# Nanobody design against a DUF7716 domain

The surface covered by the nanobody combined strongly acidic loops with a short strand and neighbouring helices, and included exposed aromatic side chains. It belonged to a DUF7716 domain-containing protein from Bacillota. All structures and outcomes here are model predictions, untested by experiment.

Target sequence: MEKLIDLREVLVNVEKFSWEDSLFLPPTETWSLDTNCAILNTDDLDDEEEPRFAIDNNLKDALTIQDVQGVVMNIREQHPECTDDDLLKALLHYYQHDAFIVL

Starting nanobody: QVQLQESGGGLVQAGGSLRLSCAASGRRVSRRAMGWFRQAPGKEREFVAAISSNGGTTYDADSVKGRFAISRDNAKNTVYLQMNSLKPEDTAVYYCAATKSRPILVDEEKYKYWGQGTQVTVSS

Predicted structure:
Amino acid sequence: MEKLIDLREVLVNVEKFSWEDSLFLPPTETWSLDTNCAILNTDDLDDEEEPRFAIDNNLKDALTIQDVQGVVMNIREQHPECTDDDLLKALLHYYQHDAFIVL
Amino acid sequence: QVQLQESGGGLVQAGGSLRLSCAASGRRVSRRAMGWFRQAPGKEREFVAAISSNGGTTYDADSVKGRFAISRDNAKNTVYLQMNSLKPEDTAVYYCAATKSRPILVDEEKYKYWGQGTQVTVSS
Repeated sequence: MEKLIDLREVLVNVEKFSWEDSLFLPPTETWSLDTNCAILNTDDLDDEEEPRFAIDNNLKDALTIQDVQGVVMNIREQHPECTDDDLLKALLHYYQHDAFIVL
Repeated sequence: QVQLQESGGGLVQAGGSLRLSCAASGRRVSRRAMGWFRQAPGKEREFVAAISSNGGTTYDADSVKGRFAISRDNAKNTVYLQMNSLKPEDTAVYYCAATKSRPILVDEEKYKYWGQGTQVTVSS
């Protein structure tokens, strides 16, 4: 069932989500750990289509779960005791720069 | 949906060159890392080369390093494989593939989308 979840839940538990899905986030620049987001599959969609759940909740296709899994694995390798805030910083850096953060 | 179509294969003499193209279309194709794989008769499919979504990073398998070069033109949604100094052991069906992620991945299980393949035959 499609539902809103916290960005924290996605980042902390990223390995439990399907790498074939996409992370949909609000179009604003200021995401936080408490930001409501959705994980939705887009495999059957054309380039111009958006999932109805995303439209109804004003969410945009931001990153794939495969991207997010890479971000989390990368920051944990650099900082094994990374905090939830470190995960968020790594995600924001990756989204903005198309590159992994370097600590 | 993402579609990939390879072209540029054919018959060439050893020492020659070919340039393969992969036309990509569909959802968010410019955000995906792309790769080339190949499969020779009687062998398992193997990684050849990959390029990141923005083209800033490339990686080549040891067997083709220095001879093959991957590149991309995101304005045309096309990925290329320049193959130089071809050898008979390069004979294979070459497949273009795409991930769902921006950075390079080597494992073929991480590539979601695949083309139909193009035959490259290198005669001695």

Residues are numbered sequentially along each chain, without an antibody numbering scheme. The nanobody's CDR1 faced the acidic stretch around target D47, while CDR3 reached from target W19 past Q66 to Y94. Each candidate was made from the current lead, initially the starting nanobody, and compared with it. Mutations always refer to the binder.

## The acidic loops and the Q66 region

The first candidate combined R27G, R28K and T99N. In CDR1, both arginines had formed salt bridges with target E50 and D61; R27 also lay against T42, L45 and D47, and R28 paired with D47. T99 in CDR3 had only grazed target Q66. The candidate ranked far worse and could not be placed reliably. Losing R27's charge and packing was a plausible cause, though not an isolated one.

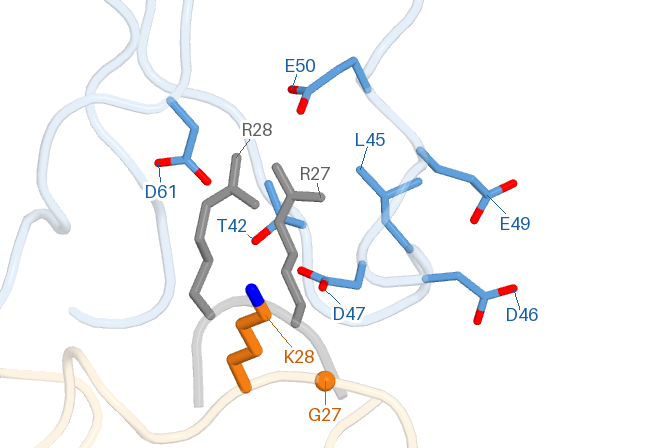
R27G and R28K laid onto the earlier design's pose near target D47, E50 and D61, with old side chains gray, new ones orange and target residues blue. Throughout, dashed lines are the polar contacts of just the one model drawn; the text counts only contacts that most of the models share.

Next came R28K with the CDR3 mutations K100T and Y113T. R28 had paired with acidic target residues, K100 had packed against target W19, E20 and T64 and formed a salt bridge with D43, and Y113 had hydrogen-bonded to D43. By the model, binding became much less likely, and no dependable pose emerged. Threonine may have been too short to cover the surface under K100.

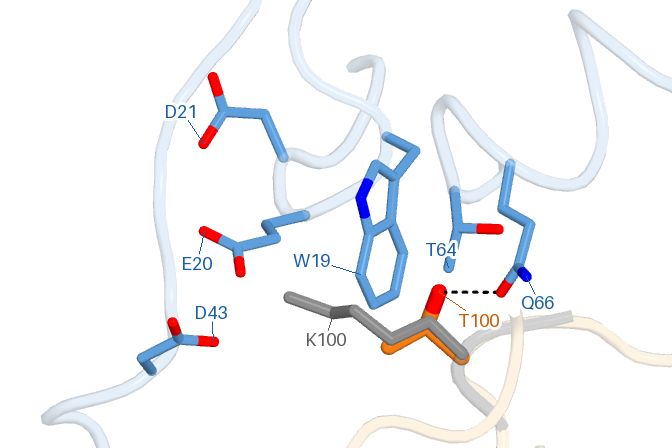
K100T beside target W19, E20, D43 and T64.

S101E altered a CDR3 serine that sat against target Q66 and D67, its backbone hydrogen-bonded to Q66. This was predicted to be severely damaging and left the pose uncertain. Glutamate probably crowded a close contact, and its charge may also have repelled D67.

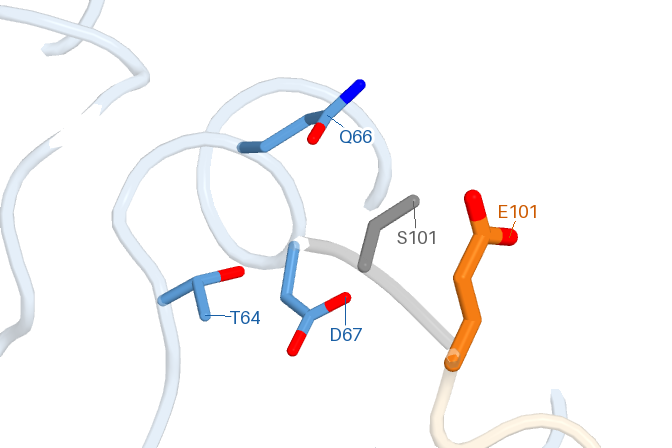
S101E with target T64, Q66 and D67.

R28K, R31K and K100R exchanged one basic residue for another at each site. Besides the salt bridges of R28 and K100, this involved CDR1's R31, which had hydrogen-bonded to the backbone of target D61. The modelled interaction became far weaker, with no convincing placement. Preserving charge was not enough, perhaps because lysine and arginine differ in reach and hydrogen-bond geometry.

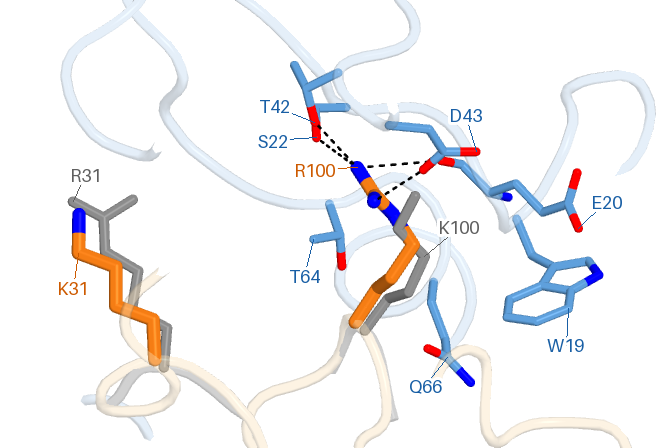
K100R and R31K, with target residues including W19, E20, D43 and T64.

S101K put a positive charge in place of the serine against target Q66 and D67. It ranked far below the current lead and lacked a trustworthy pose. Since both charges had fared badly, limited room seemed the likelier explanation.

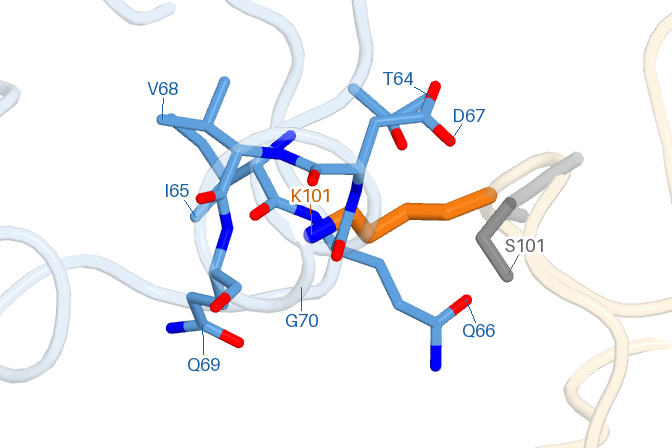
S101K laid onto the earlier design's pose beside target T64 through G70.

## CDR3 between W19 and Y94

T99I, K100R and Y113N changed the light contact with target Q66, the lysine lying over W19, E20 and T64, and the tyrosine bonded to D43. This candidate was less likely to bind, by the model. Its position remained unresolved, so contacts offered no explanation.

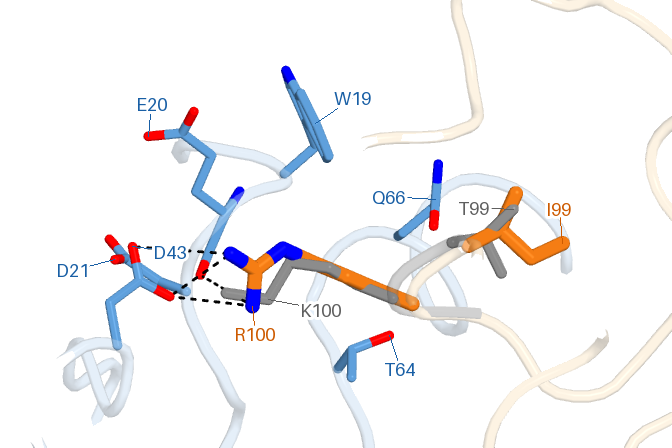
K100R and T99I near target W19, E20, T64 and Q66.

K100L alone replaced the lysine that had packed on target W19, E20 and T64, bonded to the E20 backbone and paired with D43. The modelled interaction grew much stronger, and this became the current lead. Leucine kept the packing and the backbone hydrogen bonds to T64 and Q66, and now also packed against Q66. The lysine's side-chain bonds disappeared, as did Y113's bond to D43. A compact hydrophobic group apparently suited this spot better than a charge that is costly to bury.

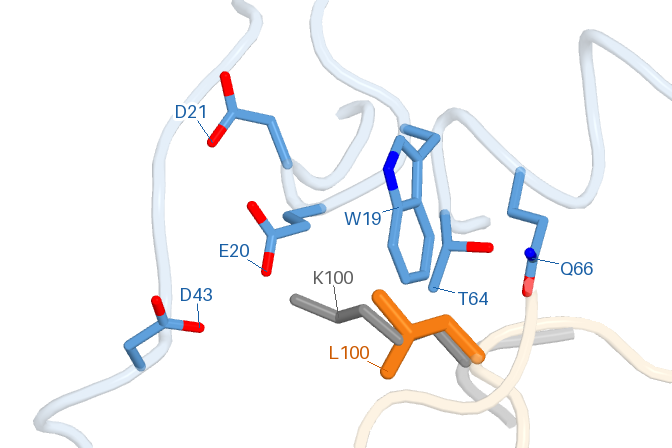
K100L among target W19, E20, D43, T64 and Q66.

R31S, L100K and L105N were then combined. R31 had bonded to the target D61 backbone, L100 had covered the patch by W19, and L105 in CDR3 had rested on Q66. The ranking fell sharply, and the model found no reliable arrangement. Reversing the leucine substitution probably contributed.

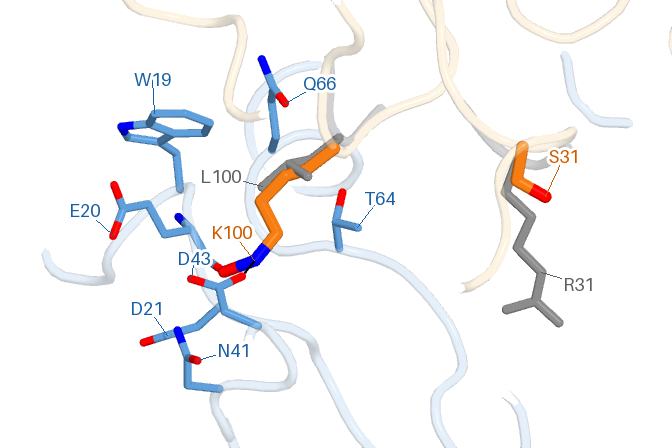
L100K and R31S, with target residues including W19, E20, D43 and T64.

Another candidate carried R28K, L100W and L105Y. In the current lead, R28 contacted target D47 and E50, L100 packed on W19, E20, T64 and Q66, and L105 leaned on Q66. The set was predicted to be highly damaging. Tryptophan retained the packing and added hydrogen bonds to the target backbone at E20 and D21, while tyrosine still met Q66. However, K28 lacked the E50 salt bridge, and binder K112 lost its own with E20. The larger rings may have disturbed their neighbours, but no mutation could be singled out.

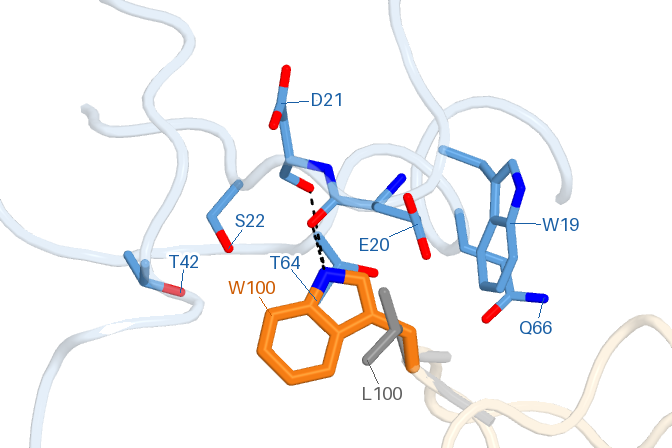
L100W beside target W19, E20, D21, T64 and Q66.

S53G, P103F and L105P spanned CDR2 and CDR3. S53 had made no consistent target contact, P103 had packed on target Y94 and F100, and L105 on Q66. This candidate ranked far better and took over as the current lead, retaining L100. F103 extended the proline's packing to target Q66, D67 and G70, and its backbone hydrogen-bonded to Y94. Binder R102 gained hydrogen bonds with Y94 and Y95, whereas P105 only brushed Q66 and G53 stayed out of steady contact. The phenyl ring plausibly filled the space beside G70, where the target has no side chain, although the other mutations may have helped shape the loops.

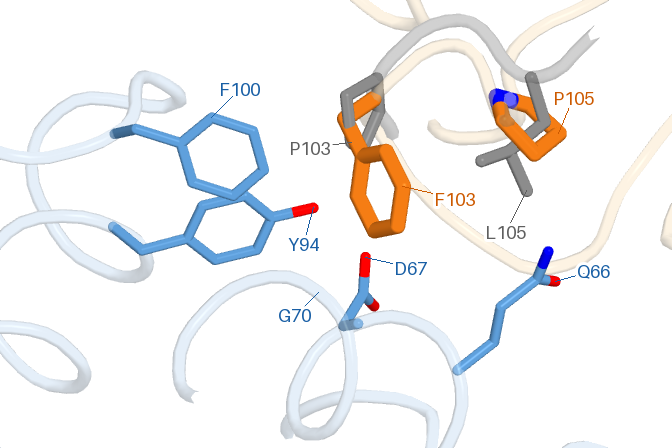
P103F and L105P with target Q66, D67, G70, Y94 and F100.

## Around W19 and E20

K110Y replaced a CDR3 lysine that packed on target W19 and hydrogen-bonded through its backbone to Q66. It was predicted to be tolerated, with no clear gain, and was not carried forward. Tyrosine made the same contacts, suggesting that the charge was dispensable.

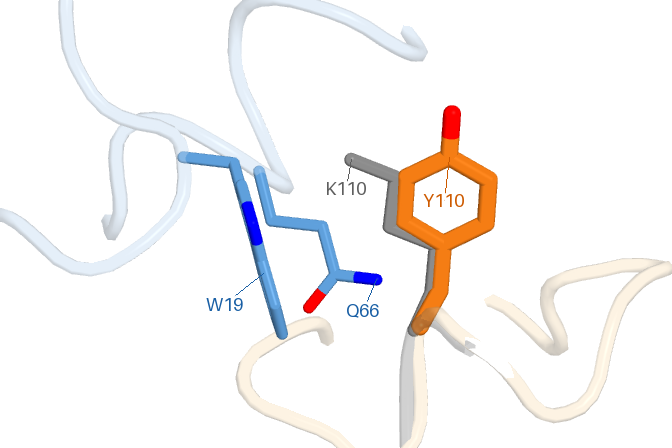
K110Y next to target W19 and Q66.

E109D shortened a CDR3 side chain that had scarcely reached target W19. The ranking was essentially unchanged, and the current lead stayed. Aspartate was equally peripheral, which probably explained the indifference.

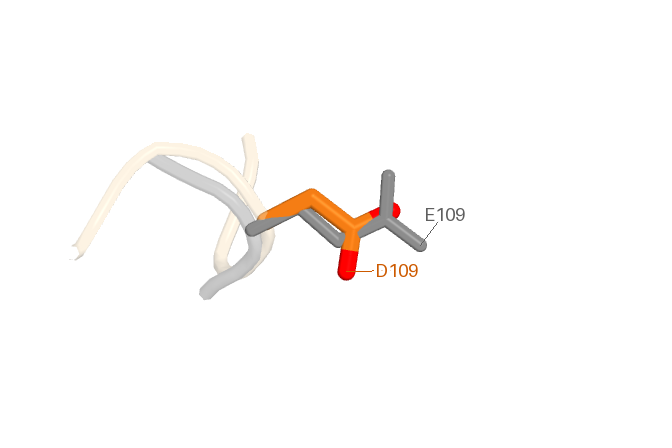
E109D, with no target residue close enough to draw.

R28T came with the reversions G53S and L100K. R28 had packed on target D61 and made a backbone bond to D47, G53 had no steady partner, and L100 lay over the W19 patch. The modelled interaction weakened. K100 regained its D43 salt bridge and T28 kept the D47 bond, but T28 no longer packed on D61, and binder R27 rearranged, losing its E50 salt bridge. Both the leucine's removal and the CDR1 shift may have contributed.

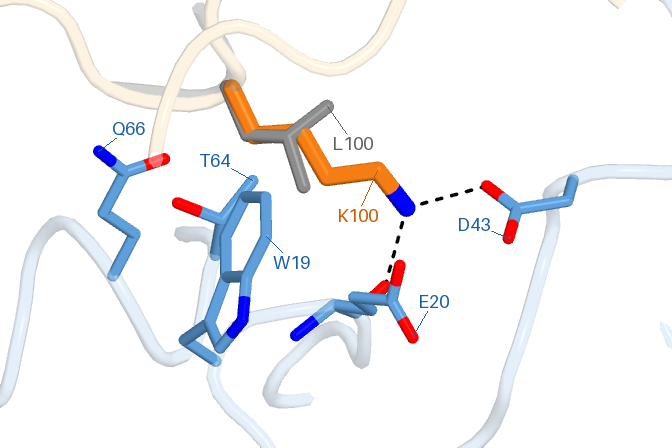
L100K among target W19, E20, D43, T64 and Q66.

K112A trimmed a CDR3 lysine that packed on target W19 and E20 and formed salt bridges with E20 and D43. Binding was less likely, by the model. Alanine touched only W19, and binder F103 also lost its backbone bond to Y94. A positive charge seemed useful between these acidic residues.

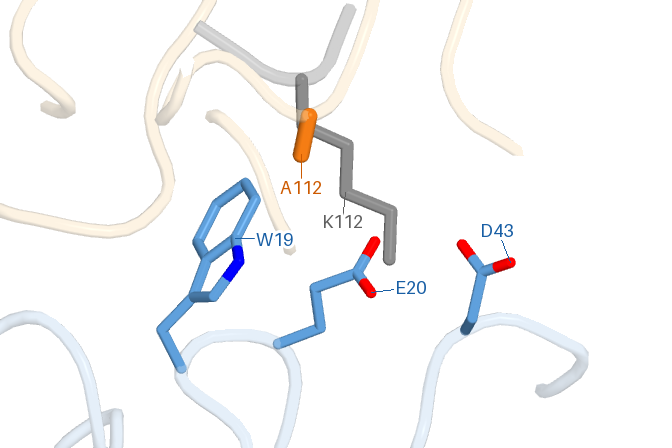
K112A with target W19, E20 and D43.

## The helical face

T99V, L100K and F103R changed a threonine now hydrogen-bonded to target Q66, the leucine by W19, and the ring lying between G70, Y94 and target F100. The candidate ranked much worse, without a credible pose. Removing a hydrogen-bonding hydroxyl while putting charges into both hydrophobic contacts probably compounded the cost.

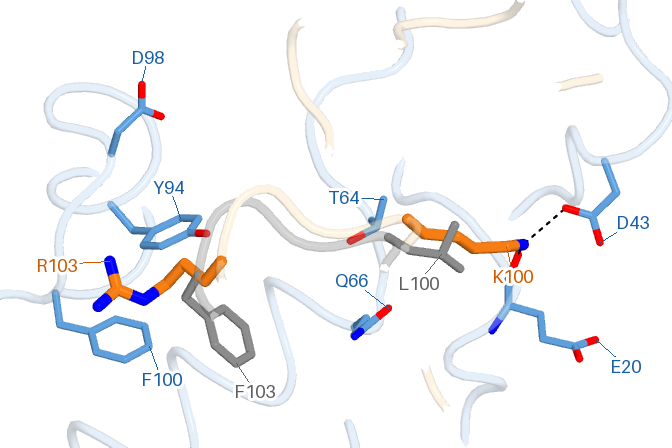
L100K and F103R, with target residues including D43, T64, Q66, Y94 and F100.

G26K and R28N in CDR1 were joined by F103D. G26 had skimmed target D47, R28 had contacted D47 and D61, and F103 had packed across the helices. Heavy damage was predicted. K26 only grazed D46 and D47, N28 kept just the backbone bond to D47, and binder R27 traded several contacts. D103 touched only target F100, suggesting that a short acid could not fill the ring's place, though the CDR1 changes may also have mattered.

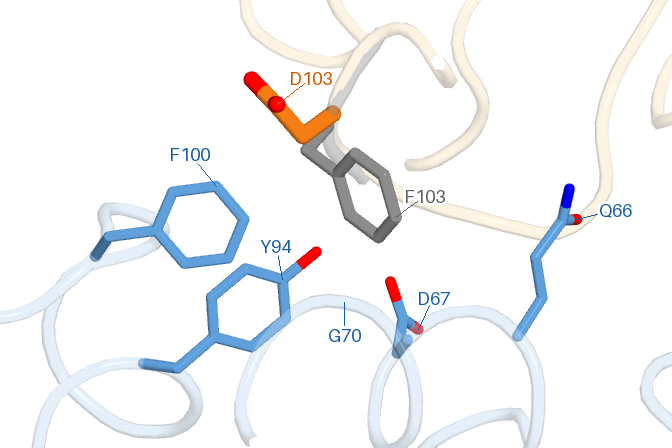
F103D with target Q66, D67, G70, Y94 and F100.

S101M introduced an uncharged, longer side chain where serine met target Q66 and D67. The modelled interaction was far weaker. Methionine preserved the local contacts, but binder R102 lost a hydrogen bond to Y94 and its packing on D98, gaining a bond to A62, and F103 no longer packed on D67. As with glutamate and lysine, bulk was the likely problem, here apparently displacing the adjoining loop residues.

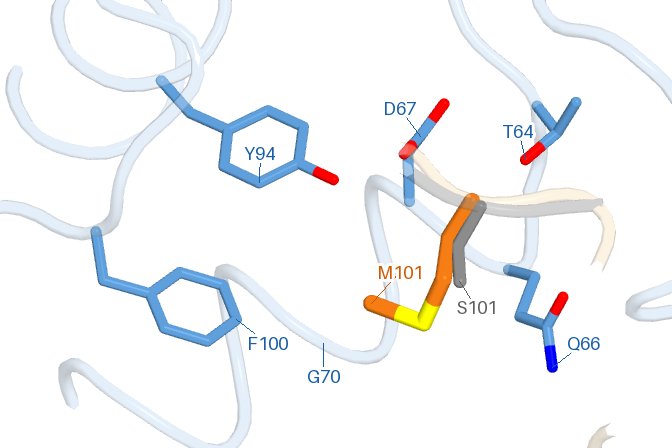
S101M near target Q66, D67, G70 and Y94.

## The interface as a whole

The best design carried S53G, K100L, P103F and L105P. It ranked far better than the starting nanobody and had a confidently predicted interface.

Final nanobody: QVQLQESGGGLVQAGGSLRLSCAASGRRVSRRAMGWFRQAPGKEREFVAAISGNGGTTYDADSVKGRFAISRDNAKNTVYLQMNSLKPEDTAVYYCAATLSRFIPVDEEKYKYWGQGTQVTVSS

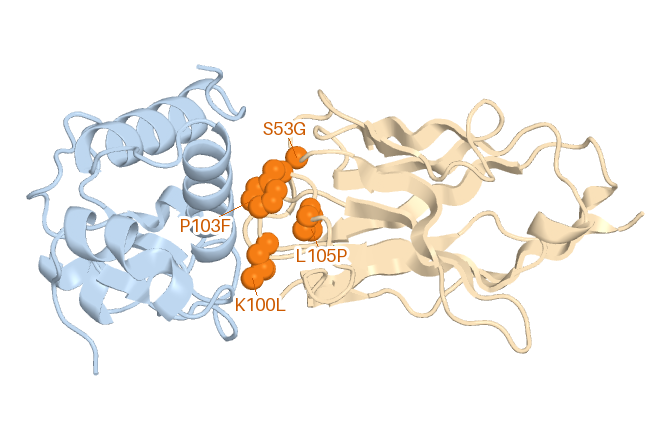
The final complex, with the target pale blue, the binder pale orange and side chains that differ from the start shown as orange spheres.

The predictions favored a CDR3 with hydrophobic anchors and nearby positive charges. On the binder, that meant leucine at 100 against target W19 and T64, a small serine at 101 against Q66 and D67, and phenylalanine at 103 beside G70 and Y94, although F103 was never tested alone. Lysine at 112 was favored for pairing with target E20 and D43. Binder R102, never varied, paired with target D98, as did R31 in the final model.

In CDR1, the predictions supported keeping R27 and R28 against the acidic loop and target D61, though both were changed only in combinations. Binder positions 109 and 110 accepted the substitutions tried. The changes to avoid, by the model, were long side chains at 101, loss of the charge at 112, a return to lysine at 100 and, less certainly, charged residues at 103.